Interviewer: The target is a lipocalin-like domain-containing protein from Algoriphagus, with the sequence: MKTKLLPLFALFFILFSCNDDDEISPNAKIEGKYRYNSEGNMSWIDKTFNFVDVMEFKSDGTVTGESYTTDLGSDTILGYRGYFSGSYTIIEGKVTITYSKSYHMGVEDVNYIPKEELIQSQEEGYTSDYVNSEDYSQLSFICPSNAYCTFLPVYVKVN

The starting minibinder is: MSSSSRSGSGNGPPITILLEEDTITAYFGAFREPAGTIPVEDVDDADDLIDKIEDILNAIAERYGVDNVDEVLEDFREFVYEHEEEEEQ

None of these binders has been made or tested; all structures and binding effects are predictions.

What does N11P+P14L+L18W do to the binder?

Designer: Predicted binding is stronger, and this mutant becomes the baseline. Binder Leu14 keeps proline's contact with target Pro153 and trades Phe151 for Phe141 and Cys149, a nonpolar patch that plausibly suits its longer side chain. Binder Pro11 now rests on target Tyr36, and Trp18 also reaches target Ala147. The mutations arrive together, so none can claim the gain alone.

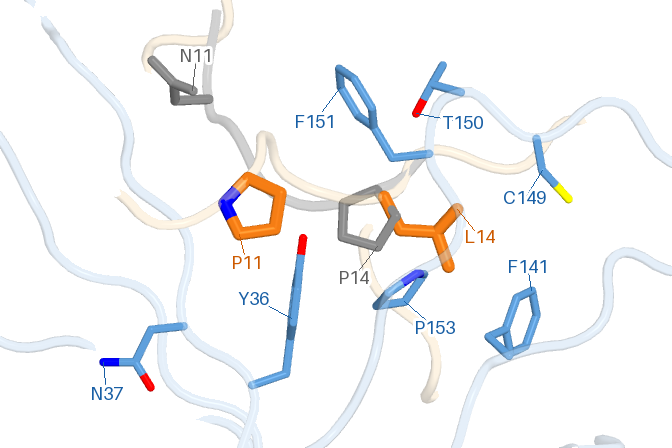
P14L and N11P near target Tyr36, Phe141, Cys149 and Pro153, with old side chains gray, new ones orange and target residues blue. Dashes in these pictures mark polar contacts in a single prediction; the text goes by what most predictions agree on, which may be fewer bonds.

Interviewer: What about S5A+W18L?

Designer: A predicted gain, and both are kept. Binder position 5 has no lasting contact either way, which points to position 18. Leucine there gives up target Ala147 but stays against Pro144 and Asn146, while binder Leu19 regains a backbone hydrogen bond to that asparagine. The smaller side chain may let the strand settle better.

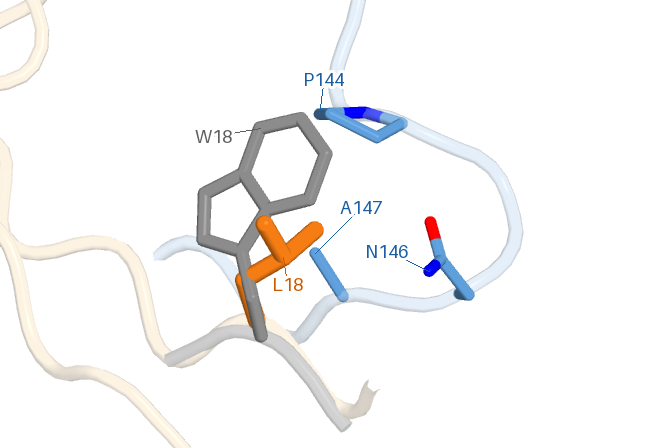
W18L beside target Pro144, Asn146 and Ala147.

Interviewer: And L14H+Y64W?

Designer: It is predicted to bind far worse, so the baseline stands. Binder His14 loses target Cys149, and a polar ring may suit that patch poorly. In the binder's first helix, Trp64 keeps target Phe51 and Asn111 and adds Arg81, but binder Pro11, Pro13 and Leu18 all lose packing. Either mutation could be responsible.

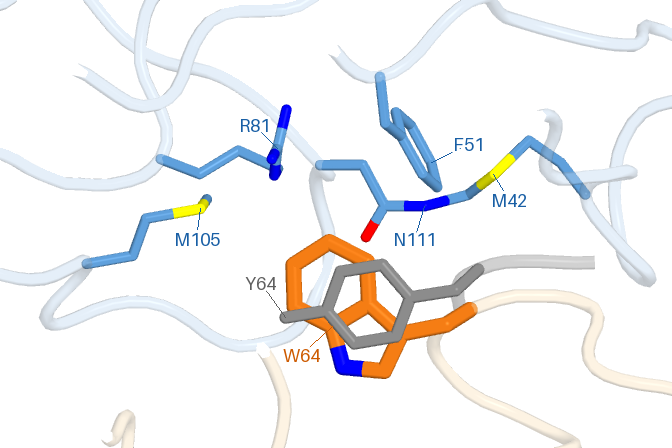
Y64W among target Phe51, Arg81 and Asn111.

Interviewer: How does L19Y+R32D+F79L fare?

Designer: A large predicted loss. Binder Arg32 forms a salt bridge with target Glu123, which a negatively charged aspartate cannot replace. In the binder's second helix, Phe79 lies against target Ala147 and Tyr148, whereas leucine only grazes Tyr148. Binder Tyr19 adds packing on target Asn146, but the binder shifts and lets go of target Tyr36.

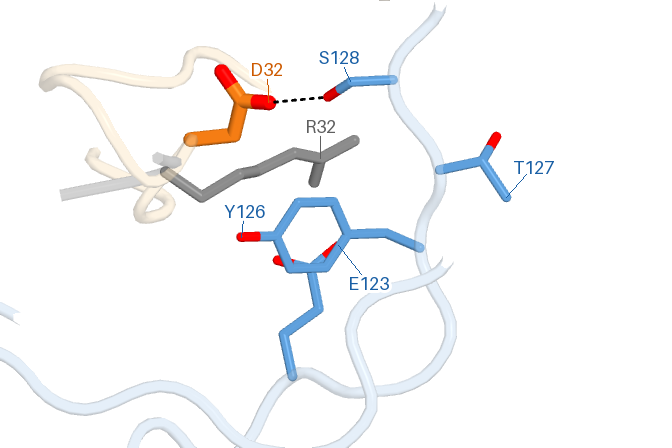
R32D near target Glu123 and Tyr126.

Interviewer: What happens with I15N+L18F+E62M?

Designer: Predicted binding is weaker. Binder Asn15 adds a hydrogen bond to target Thr150, and Met62 settles on target Trp44. However, binder Phe18 trades target Asn146 for Ala147, the binder moves, and its Leu19 loses a hydrogen bond to Asn146. That echoes Trp18, suggesting that an aromatic ring here disturbs the strand.

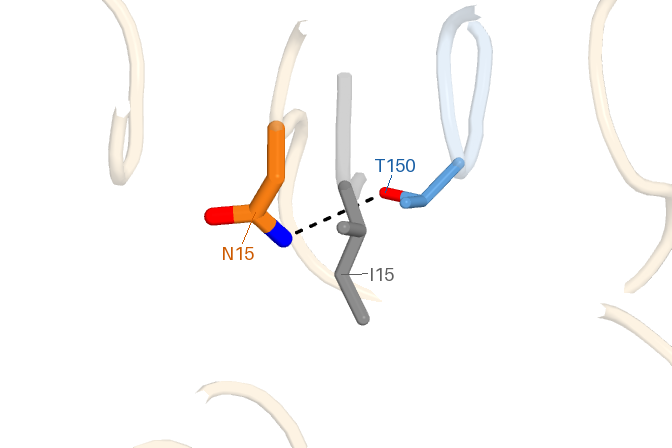
I15N beside target Thr150.

Interviewer: And P11N+F31Y?

Designer: It is predicted to destabilize the complex greatly. Binder Phe31 sits against the target's strands at Asp53, Met55, Gly65, Glu66, Ser67 and Phe84. Tyrosine keeps only Ser67 and Phe84 of these and meets target Tyr99 as the binder shifts. Binder Asn11 also loses proline's contact with target Tyr36, so the hydroxyl cannot take all the blame on this evidence.

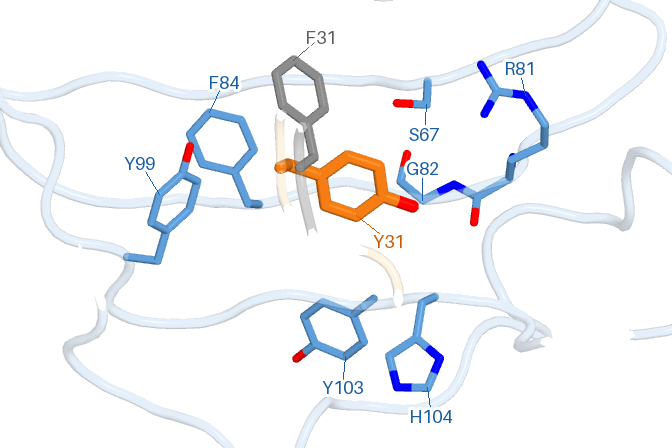
F31Y near target Ser67, Phe84 and Tyr99.

Interviewer: What does I15S+E62I give?

Designer: Much weaker predicted binding. Binder Ser15 still pairs its backbone with target Thr150, but loses isoleucine's packing and a further hydrogen bond there, touching Phe151 instead. Binder Ile62 makes no lasting contact, and the binder is displaced. With Asn15 also in a losing mutant, the strand may prefer a branched, nonpolar residue here.

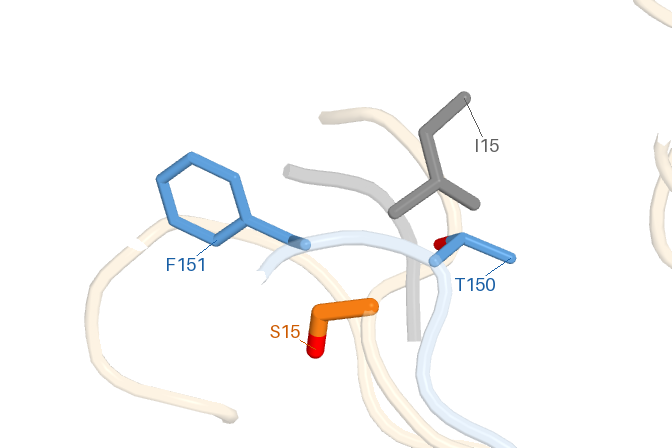
I15S beside target Thr150 and Phe151.

Interviewer: How about E33K+E62N+F79I?

Designer: This mutant is predicted to bind far worse. Binder Glu33 has a salt bridge to target Arg81 and a hydrogen bond to Ser67. Lysine loses both and lies against target His104, perhaps repelled by the arginine. Binder Ile79 keeps target Tyr148 but loses Ala147, binder Asn62 finds no steady partner, and the binder changes position.

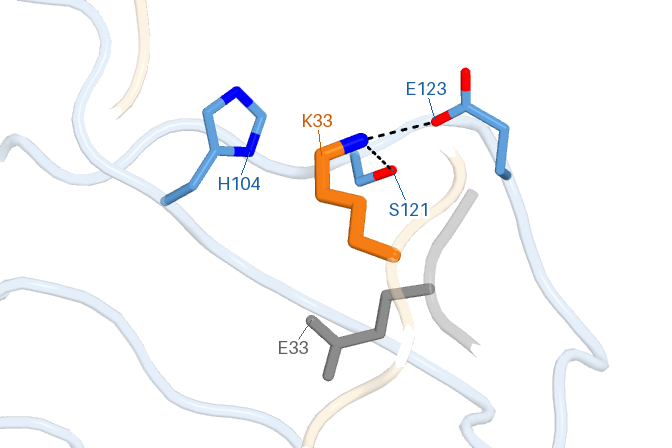
E33K near target His104, Ser121 and Glu123, with the old binder overlaid on the new pose.

Interviewer: And T16V+L19F+V72I?

Designer: It is predicted to stabilize the complex and becomes the baseline. Binder Val16 replaces threonine's hydroxyl with a methyl, keeping target Cys149 and adding Phe141, which seems a better match for that nonpolar patch. Binder Phe19 retains its backbone bonds to target Asn146 and now packs against it too. Binder Ile72 touches target Thr150, as valine does. The gain comes even though binder Arg32 loses its salt bridge.

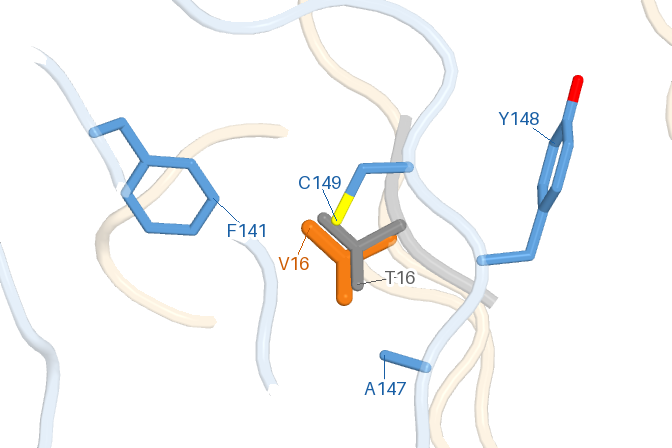
T16V beside target Phe141 and Cys149.

Interviewer: What comes of P11E+F19G+E33I?

Designer: Predicted binding is about the same, so the baseline stays. Binder Glu11 only brushes target Phe151, where proline packs. Binder Gly19 loses its packing on target Asn146 but keeps the backbone bonds, which may matter more. Binder Ile33 still lies against target Arg81, without the salt bridge or the bond to Ser67. Removing a negative charge near target Asp53 may compensate.

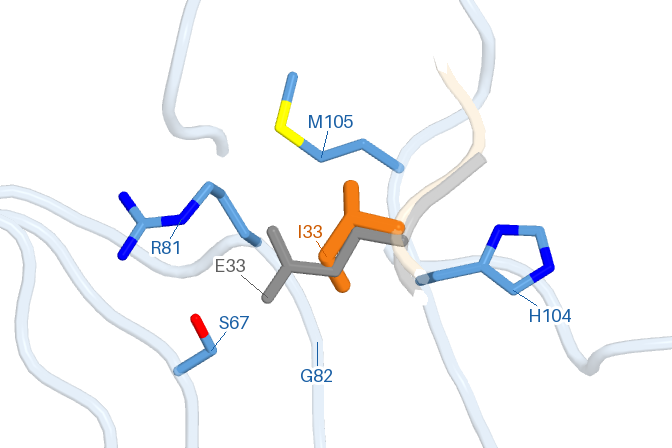
E33I near target Ser67, Arg81 and His104.

Interviewer: What about L14P+V16F+E33G?

Designer: The predicted loss is large. Binder positions 14 and 16 both lose target Phe141, as does binder Ala30, and Pro14 also leaves target Cys149. Phenylalanine at 16 thus reaches less of the patch than valine, despite its size. Binder Gly33 has no side chain to lay against target Arg81, another possible cost.

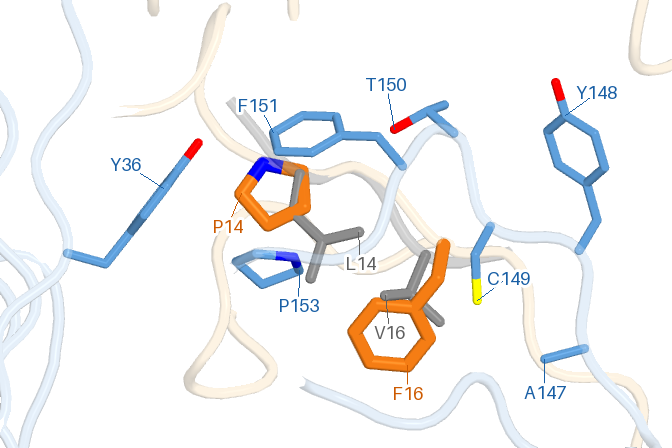
L14P and V16F near target Cys149, Phe151 and Pro153.

Interviewer: And L14P+F19L+I72V?

Designer: Predicted binding is far weaker. Binder Pro14 again exchanges target Phe141 and Cys149 for Phe151, and the loop before it loses target Tyr36 and Ser38. Binder Leu19 keeps its backbone bonds, and Val72 still touches target Thr150. Proline is the likeliest cause, being common to both of these losing mutants, though it is never isolated.

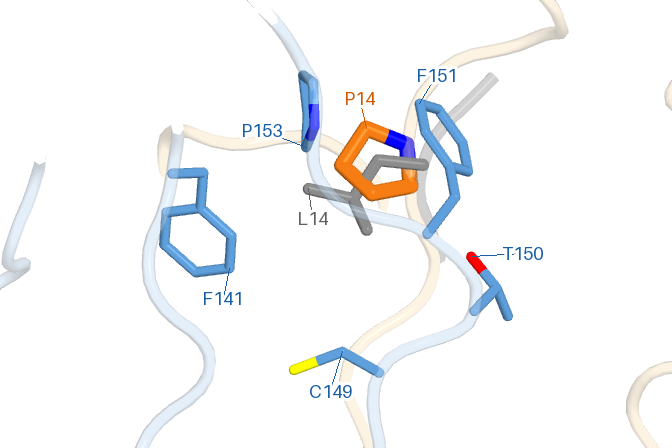
L14P among target Phe141, Cys149, Phe151 and Pro153.

Interviewer: How does A30P+E33I do?

Designer: There is essentially no predicted change, and neither is kept. Binder Pro30 holds alanine's contact with target Phe141 and adds Tyr155. Binder Ile33 again preserves packing on target Arg81, which suggests that glutamate's salt bridge is dispensable.

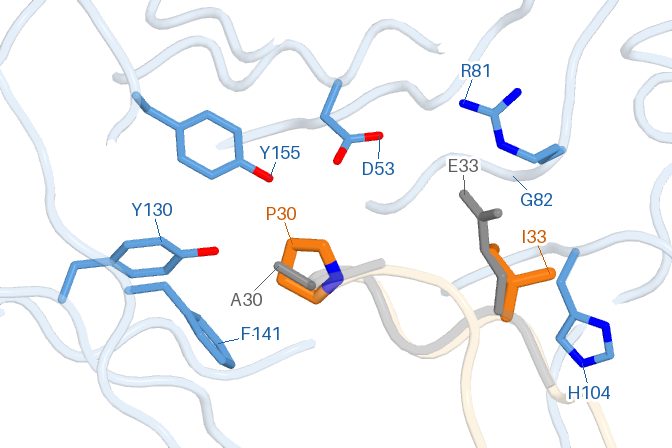
A30P and E33I near target Arg81, Phe141 and Tyr155.

Interviewer: And R6P+G12E?

Designer: It is predicted to bind about as well as the baseline, which stays. Binder position 6 has no steady contact before or after. Binder position 12 bonds to target Tyr36 through its backbone, which glutamate can do as well as glycine. New contacts from binder Gly10 and Pro11 bring no clear benefit.

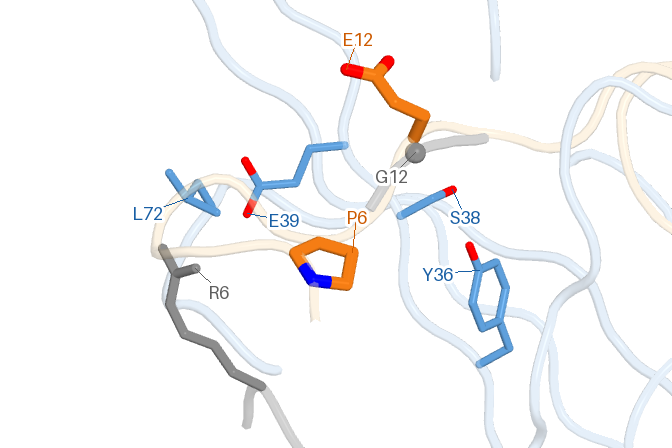
G12E and R6P, with target Tyr36, Ser38 and Glu39.

Interviewer: What does G12Y+F31Y+E33I do?

Designer: Predicted binding holds roughly level, and the baseline is retained. This time binder Tyr31 keeps most of phenylalanine's contacts and hydrogen-bonds to the backbone of target Val54. Tyrosine can evidently fit, depending on the rest of the sequence. Binder Tyr12 adds target Phe151, and Ile33 lies against target Arg81 and His104, while binder Arg63 loses contacts with the target loop around Glu108.

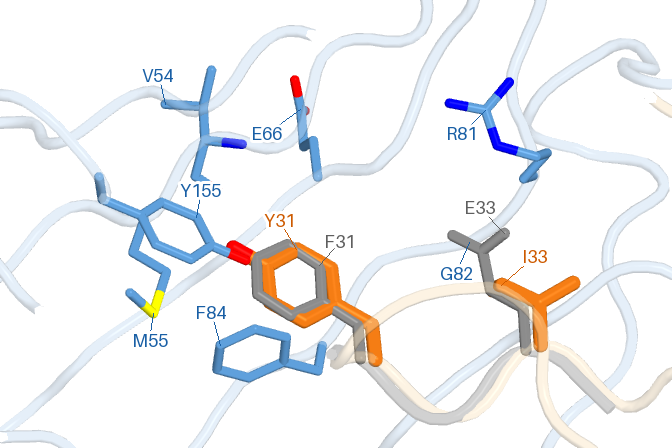
F31Y and E33I among target Val54, Met55, Arg81 and Phe84.

Interviewer: How about S2N+R32K+I72V?

Designer: It is predicted to destabilize the complex substantially. Binder position 2 has no steady contact, and Lys32 keeps target Tyr126 while adding a hydrogen bond to the backbone of Thr127. Binder Val72 slips from target Thr150 to Phe151, and binder Pro13, Leu14 and Phe28 lose packing. Isoleucine may help brace the interface, but these contacts do not fully explain so large a drop.

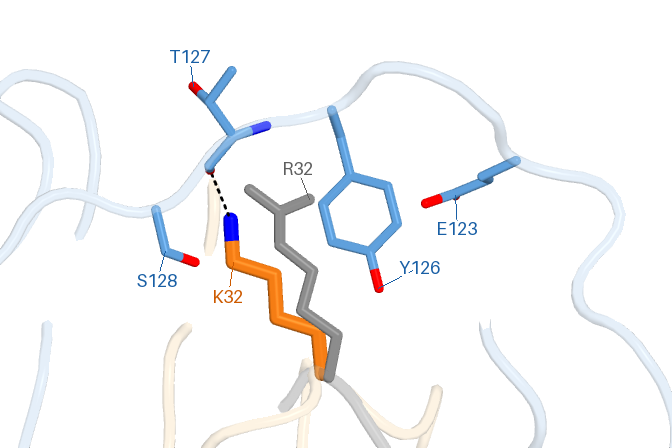
R32K near target Glu123, Tyr126 and Thr127.

Interviewer: And F28M+E33W+Y64H?

Designer: A predicted loss. Binder Phe28 and Tyr64 both lie against target Phe51 and Arg81, whereas methionine and histidine only skim that area. Binder Trp33 spreads across target Ser67, Arg81, Gly82 and His104, yet the binder shifts and loses contacts at its Gly12, Pro13 and Leu14. The tryptophan apparently cannot make up for the packing given away.

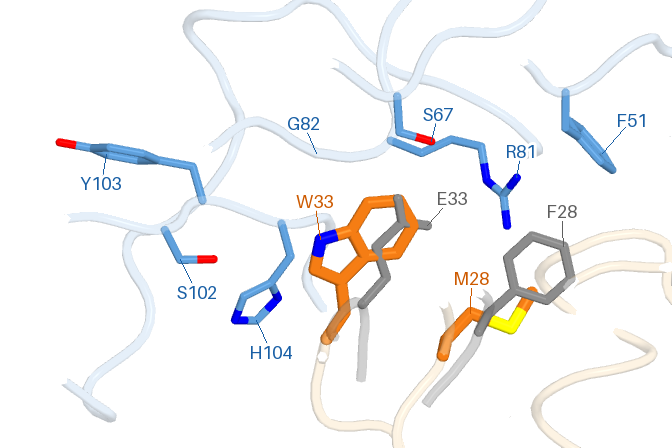
E33W and F28M near target Phe51, Ser67, Arg81 and His104.

Interviewer: Which design is best overall?

Designer: The baseline reached with T16V+L19F+V72I, which is predicted to bind far better than the start, with a confidently modelled interface. Altogether it carries S5A+N11P+P14L+T16V+L19F+V72I, giving: MSSSARSGSGPGPLIVILFEEDTITAYFGAFREPAGTIPVEDVDDADDLIDKIEDILNAIAERYGVDNVDEILEDFREFVYEHEEEEEQ

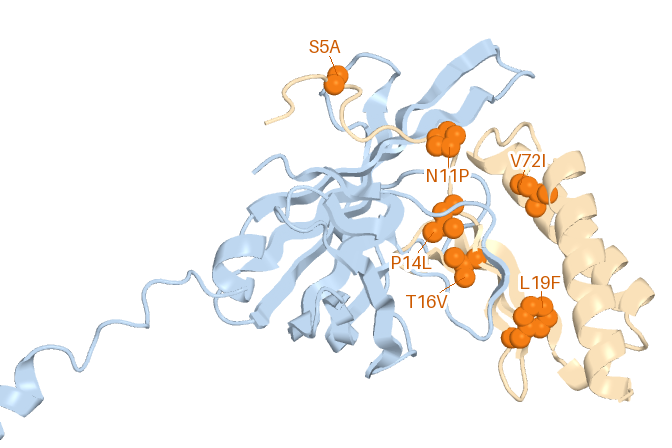
The final complex, with the target pale blue, the binder pale orange and side chains that differ from the start as orange spheres.

Interviewer: What does this target want from a binder?

Designer: The predictions favor a binder strand whose positions 15, 17 and 19 pair backbone to backbone with target Thr150, Tyr148 and Asn146. Side-chain preferences are inferences, since every mutant combines mutations. Binder Leu14 and Val16 offer modest nonpolar groups to target Phe141 and Cys149, binder Ile15 and Ile72 cover target Thr150, and binder Ile17, Phe76 and Phe79 gather around target Tyr148. Leucine looks preferable to an aromatic at binder position 18.

Elsewhere they favor aromatic rings: binder Phe31 against target Met55 and Phe84, with tyrosine tolerated in one setting, and binder Phe28 and Tyr64 against target Phe51 and Arg81. Binder position 33 seems to need a side chain that lies along that arginine, and glutamate or isoleucine serves. Binder positions 12 and 19 bond through their backbones and accept varied side chains.

The changes to avoid in the binder, judging by the predicted losses, are proline or histidine at 14, small polar residues at 15, a bulky ring at 16, aspartate at 32, lysine or glycine at 33, and smaller side chains at 28, 64, 72 or 79.